A glutamate sat in the middle of this site, on a helix beside a pair of isoleucines, and three arginines of the starting antibody reached toward it. The target was an archaeal DNA-binding protein, and the binder was an antibody Fv. Every structure and binding change here came from computational prediction, with nothing measured at the bench.

The target sequence was: MLMRQILIPEARQRIENIRMVKPDFAERVEITLIQMFQSGQLKGATPLTDEQLKQILQRMQGKKPDFRIRRAGFDE

The starting design was: VH: QVQLQESGPGLVKPSETLSLTCTVSGGSINNLLYRWGWIRQPPGKGLEWIGSIRVGVSTYYNPSLKSRVTISVDTSKNQFSLKMNSMTAADTAVYYCARLHLSVDRSSGFMLNLAFDYWGQGTLVTVSS VL: QSALTQPPSVSGAPGQRVAISCTGSSANIGGISAVHWYQQLPRTAPKLLIYGNNKRPSGVPDRFSGSQSGTSASLVITGLQPEDEADYFCQSRDDSLSADVFGTGTKVTVL

Structure prediction before any mutation:
Amino acid sequence: MLMRQILIPEARQRIENIRMVKPDFAERVEITLIQMFQSGQLKGATPLTDEQLKQILQRMQGKKPDFRIRRAGFDE
Amino acid sequence: QVQLQESGPGLVKPSETLSLTCTVSGGSINNLLYRWGWIRQPPGKGLEWIGSIRVGVSTYYNPSLKSRVTISVDTSKNQFSLKMNSMTAADTAVYYCARLHLSVDRSSGFMLNLAFDYWGQGTLVTVSS
Amino acid sequence: QSALTQPPSVSGAPGQRVAISCTGSSANIGGISAVHWYQQLPRTAPKLLIYGNNKRPSGVPDRFSGSQSGTSASLVITGLQPEDEADYFCQSRDDSLSADVFGTGTKVTVL
């Protein structure tokens, strides 16, 4: 329900695939996304694409340089 | 403000099933940022986590109790419940319900905090013939 | 599943400093999980005192502080007050079991 507002179908499926093998990591991802959404940090960017989700996942795993998701939908 | 209240019998006979209900007021239990848990404390002893539920997602159980514990939810009554089968004298304890608040600390590498921020007052359950 | 290890008791005079250790393993404290602390006054429910290793909820005095290093965590009470006499429990999560684990508990006595 809430996740449909945050993620497109392909990205939601990626979360479910992660849950099957790493349930605790999937929960961490979901909580991160919900907190970002409720604080307005994703305004103009939702629903996130699968590529945008992958970028967040890489940052959470420490595999990508610091970048910020802009309130204005990544056009900066 | 969120409040939790346990209800159920204070006395259970050996081999019977304990059934407790936690009523939540001041907020919805159907919220993805929370888990709802049961913790028990035998008299004069420490705290033991029994299990938790994340509504619509999953239920989590203490491995040592998993075979005889069921946690369920009734969202229409804003309640969650504990059933524990095959009670023995060793299960005599104060039983607490509590809210587990899930948060992510992005400044510490996206660490997930799972802390019990609101507790019920507890209810003593005695197992005696 | 193993509990987190705490000393059974500590004591101090009013105004003094006491420290309570919480020792686990790489599966819980040394892993990706933060440590939380609870105060349980006599005949009451536990109350969240410290979360996320070192954060205080609103209303908790700054004489309470927490830290984590390696597979251990510590709760420090400075300026010990008579009302601080209580049981204190740490808690963490074993991510491999998706299980919450409490410490064995420490009774703080104010002399």

Numbering runs sequentially along each chain, without an antibody scheme. I'll call binder residues heavy-chain or light-chain; all others belong to the target.

That glutamate was E27, and its partners were heavy-chain R35, heavy-chain R54 and light-chain R93. Next door, heavy-chain leucines and a valine covered the target's I31 and I34. Each round edited the best binder so far, which I'll call the working design, and only improvements were carried forward.

Round one tried heavy-chain V104Q. Carrying it, the binder was predicted to bind worse than the working design. This CDR-H3 valine had rested against R28 and I31, with a backbone hydrogen bond to Q35. The glutamine could not be placed reliably, so we can only infer that a longer, polar side chain suited the spot poorly.

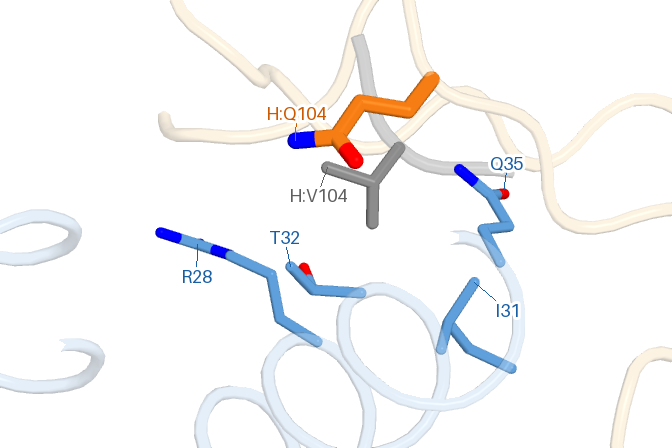
Heavy-chain V104Q is overlaid on the earlier pose, with the old side chain gray, the new one orange, and target R28, I31, T32 and Q35 blue. Throughout, dashed lines are the polar contacts of just the one model drawn; some don't hold up in repeat predictions, and the text doesn't count them.

Round two made heavy-chain V57W, in CDR-H2. Once it was in, the modelled interaction was undermined. The valine had only grazed R19, and the tryptophan's position was uncertain. The large ring may have lacked room, but the contacts didn't settle that.

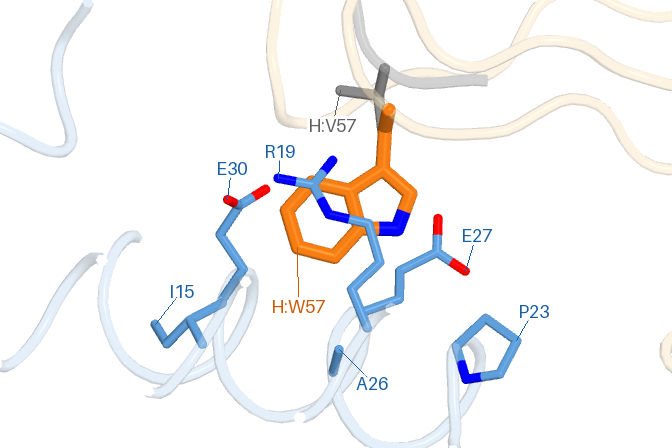
Heavy-chain V57W is shown with target R19, P23, E27 and E30.

In round three, the heavy-chain V104L edit seemed to hurt predicted binding. Leucine found no dependable placement to replace the valine's contacts with R28, I31 and Q35. Being hydrophobic was apparently not enough: with both glutamine and leucine falling short, valine's compact, branched shape probably mattered.

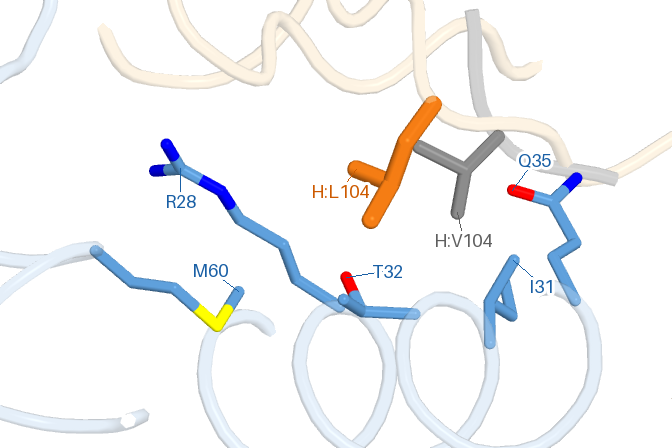
Heavy-chain V104L is shown with target R28, I31, T32 and Q35.

When round four introduced light-chain D95V, computed binding was left essentially unchanged. The CDR-L3 aspartate had sat near another negative charge, D24. Valine removed that pairing but made no lasting contact, suggesting the repulsion had cost little. The aspartate stayed.

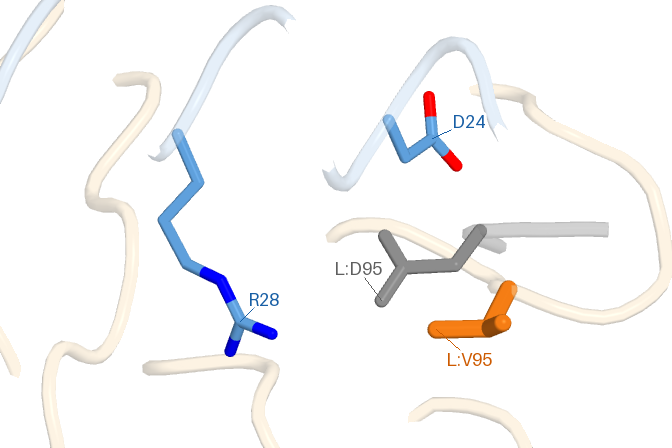
Light-chain D95V is shown with target D24 and R28.

Round five brought light-chain I32D, and with it the binder was predicted to bind better than the working design. In CDR-L1, the isoleucine had just brushed R28, whereas the aspartate formed a salt bridge with it, plausibly a better match for a positive side chain. Elsewhere, heavy-chain F110 gained packing against K63, K64 and P65, while heavy-chain L112 left R28 and light-chain S98 lost its hydrogen bond to D24. The edit was kept.

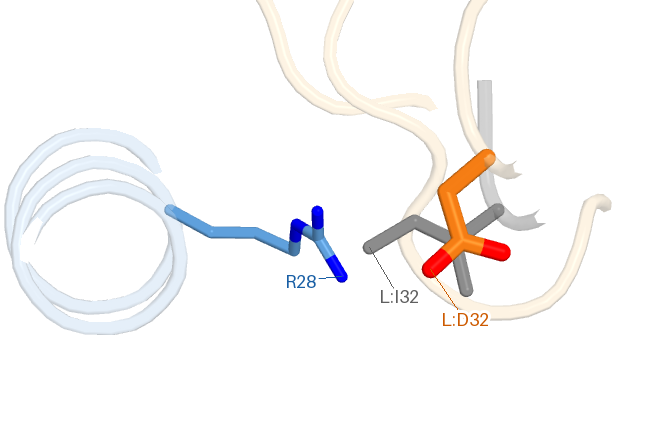
Light-chain I32D is shown with target R28.

Round six combined heavy-chain R35S/S58I. Once both were made, the modelled interaction was greatly strengthened. The new serine in CDR-H1 gave up a salt bridge to E27, while the isoleucine in CDR-H2 brought a previously idle position against R19. Heavy-chain V57 joined it there, and heavy-chain Y60 settled on P23 and hydrogen-bonded to E27, as heavy-chain R54 and L102 stopped packing against that glutamate. An arginine's long carbon stem offers hydrophobic surface, so covering R19 may have helped, as may thinning the positive charges around E27. Neither edit was tested alone, and both went forward.

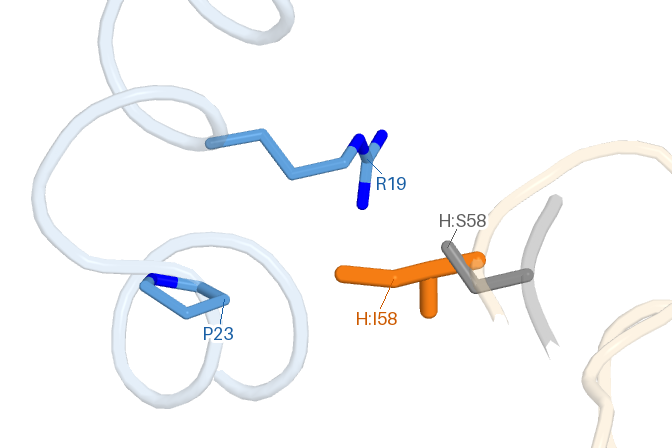
Heavy-chain S58I is shown with target R19 and P23.

In round seven, heavy-chain F110D appeared to harm predicted binding. This CDR-H3 phenylalanine had lain across T32, M60, K63, K64, P65 and F67. Aspartate merely skimmed R28 and M60. Heavy-chain R106 also lost hydrogen bonds to the target's backbone, and light-chain D32 lost a salt bridge to K63. Despite the nearby lysines, this patch seemed to want a broad nonpolar ring.

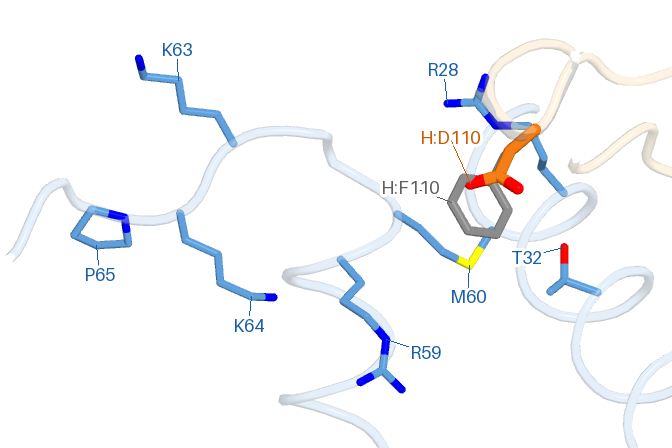
Heavy-chain F110D is shown with target R28, T32, M60, K63, K64 and P65.

When round eight put heavy-chain L114R into the working design, computed binding improved greatly. The CDR-H3 leucine had made no consistent contact, but arginine reached E27 and formed a salt bridge. Heavy-chain L112 also packed against E27, while heavy-chain R54 and Y60 let go of it. The glutamate had changed partners, which suggests that where the positive charge came from mattered. This edit was kept.

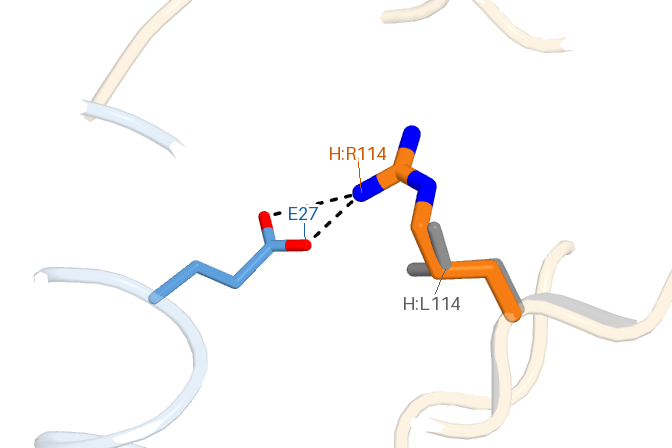
Heavy-chain L114R is shown with target E27.

Round nine tried heavy-chain Y60E. Carrying it, the binder was expected to bind much like the working design. The tyrosine's packing on P23 gave way to a negative charge near D24, and light-chain D95 picked up contact with D24. That looked like a poor trade, so the contacts didn't explain the tie. The tyrosine stayed.

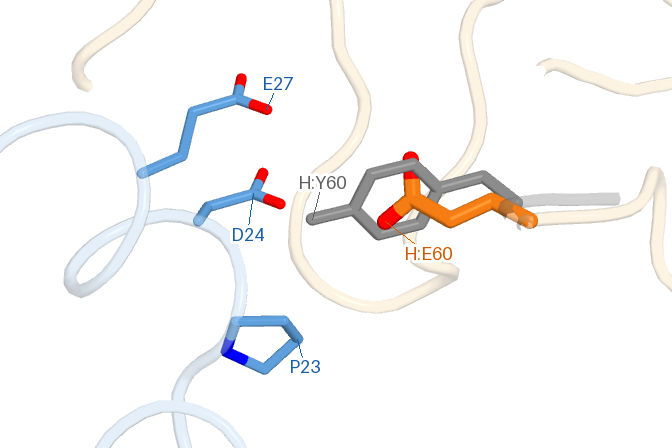
Heavy-chain Y60E is shown with target P23, D24 and E27.

Round ten paired heavy-chain L32P/R54F, and once they were made, the modelled interaction was badly undermined. The CDR-H1 proline kept the leucine's contact with I34 and added L2. The CDR-H2 phenylalanine lay against I31, ending the arginine's uneasy closeness to R19 but also its salt bridge to E30. Losing that bridge could have been costly, and so could stiffening a loop with proline; the pair didn't separate those possibilities.

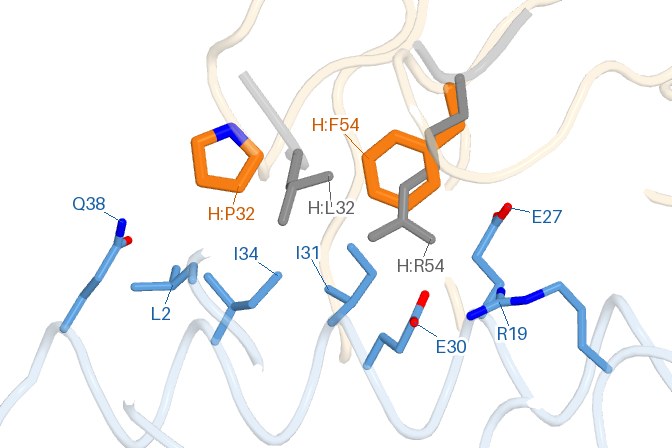
Heavy-chain L32P/R54F is shown with target L2, R19, E30, I31 and I34.

In round eleven, heavy-chain L33T seemed to do nothing to predicted binding. The leucine had packed against I31 and I34, which the smaller threonine hardly reached. Close packing from this CDR-H1 position was apparently dispensable, but with no gain, the leucine remained.

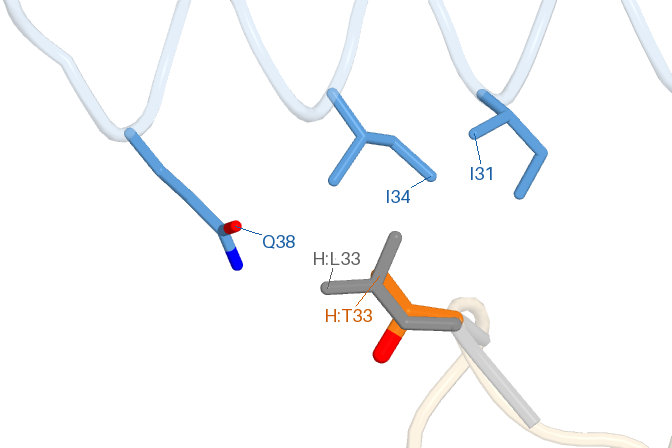
Heavy-chain L33T is shown with target I31, I34 and Q38.

When round twelve introduced heavy-chain L33F/V104P, computed binding was weakened. Phenylalanine extended the leucine's contacts to Q35 and Q38. Proline touched I31 and Q35 but lost the valine's packing on R28 and its backbone hydrogen bond. Heavy-chain R106 also came away from M36 and Q41, and heavy-chain V57 from R19. Proline has no backbone NH and restricts loop shape, making it a reasonable suspect, though it wasn't tested alone.

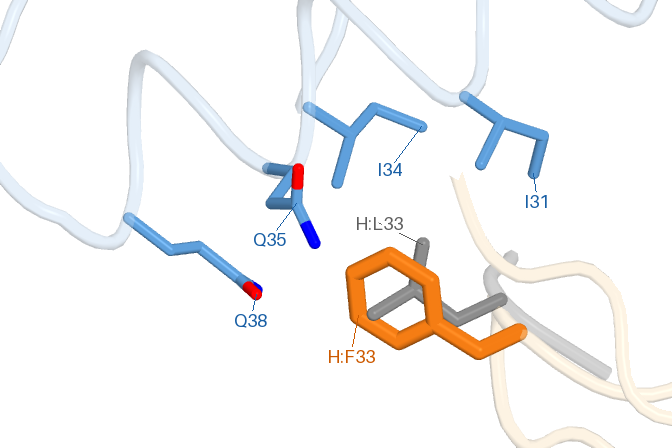
Heavy-chain L33F is shown with target I31, I34, Q35 and Q38.

Round thirteen tried heavy-chain L102N, and the binder carrying it was predicted to bind worse. The CDR-H3 leucine had spanned E27 and I31, while asparagine held only I31. Heavy-chain L112 slipped off E27 and heavy-chain V57 off R19, although heavy-chain R54 regained its bridge to E27. A polar amide was probably a poor substitute for that nonpolar packing.

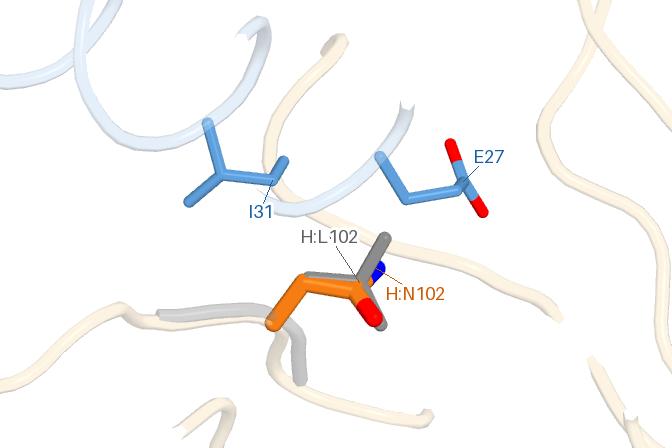
Heavy-chain L102N is shown with target E27 and I31.

Round fourteen made heavy-chain V104P/L112Y. With both in place, the modelled interaction was undermined. Tyrosine kept the leucine's packing on E27 and R28 and added a hydrogen bond to E27. Proline again lost the backbone bond to Q35, and heavy-chain R106 again left M36 and Q41. The repetition pointed toward the proline without clearing the tyrosine.

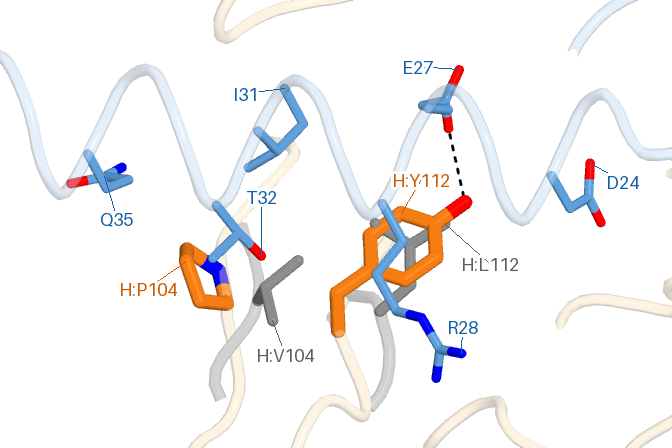
Heavy-chain V104P/L112Y is shown with target E27, R28, I31 and Q35.

In round fifteen, heavy-chain R106I together with light-chain D95N seemed to make no difference to predicted binding. Isoleucine exchanged the arginine's contact with M36 and hydrogen bonds to Q41 and the F67 backbone for packing on P65. Asparagine rested against D24 without a clash of charges. Either both edits mattered little or their effects cancelled, and neither was kept.

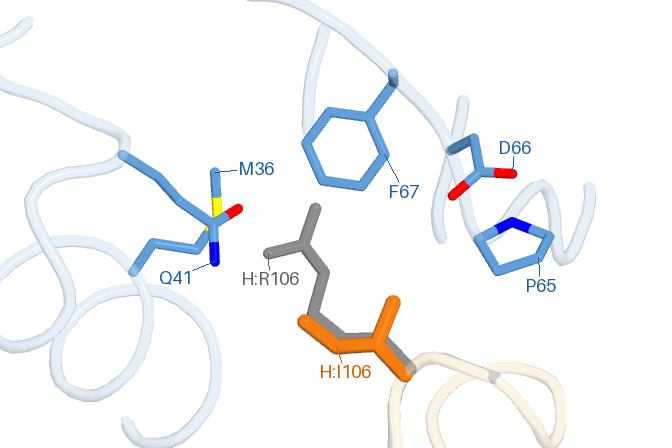
Heavy-chain R106I is shown with target M36, Q41, P65 and F67.

When round sixteen introduced light-chain R93W/S98G, computed binding was sharply weakened. Tryptophan still touched D24 but could not replace the arginine's salt bridge, and glycine lost the serine's faint contacts with P23 and D24. Heavy-chain V57 and L112 lost packing too, even as heavy-chain R54 and Y60 regained bonds to E27. The missing bridge was a likely cause, though glycine may also have loosened CDR-L3.

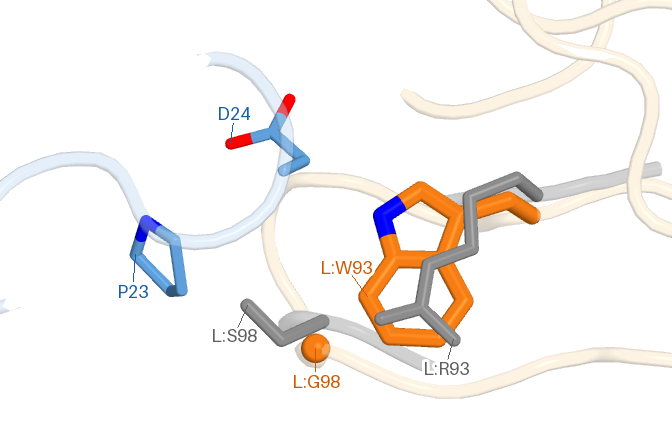
Light-chain R93W/S98G is shown with target P23 and D24.

The best design overall was therefore the one from round eight, carrying heavy-chain R35S/S58I/L114R and light-chain I32D. It was predicted to bind far better than the start, with a confidently modelled interface.

Its sequence was: VH: QVQLQESGPGLVKPSETLSLTCTVSGGSINNLLYSWGWIRQPPGKGLEWIGSIRVGVITYYNPSLKSRVTISVDTSKNQFSLKMNSMTAADTAVYYCARLHLSVDRSSGFMLNRAFDYWGQGTLVTVSS VL: QSALTQPPSVSGAPGQRVAISCTGSSANIGGDSAVHWYQQLPRTAPKLLIYGNNKRPSGVPDRFSGSQSGTSASLVITGLQPEDEADYFCQSRDDSLSADVFGTGTKVTVL

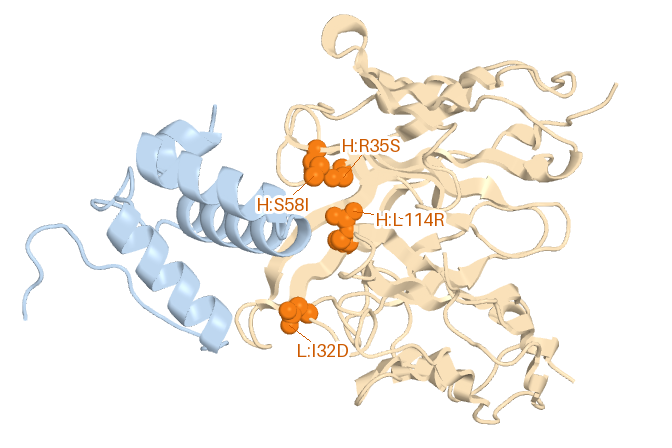
The whole final complex is shown with the target pale blue, the binder pale orange, and side chains that differ from the start as orange spheres.

So what did this target want? The predictions favored well-placed opposite charges: arginine at heavy-chain 114 for E27, aspartate at light-chain 32 for R28 and K63, and, judging from paired edits, light-chain R93 for D24 and heavy-chain R54 for E30. They favored nonpolar side chains of particular shapes in CDR-H3, with heavy-chain L102 and compact V104 over I31, and the ring of heavy-chain F110 against M60 and the following loop. They also favored isoleucine at heavy-chain 58, against R19, together with serine at heavy-chain 35.

Heavy-chain 33 and 60 and light-chain 95 tolerated the single edits tried. What the predictions argued against was a longer side chain, and probably proline, at heavy-chain 104, polar replacements at heavy-chain 102 or 110, and combinations that traded a salt-bridging arginine for an aromatic ring.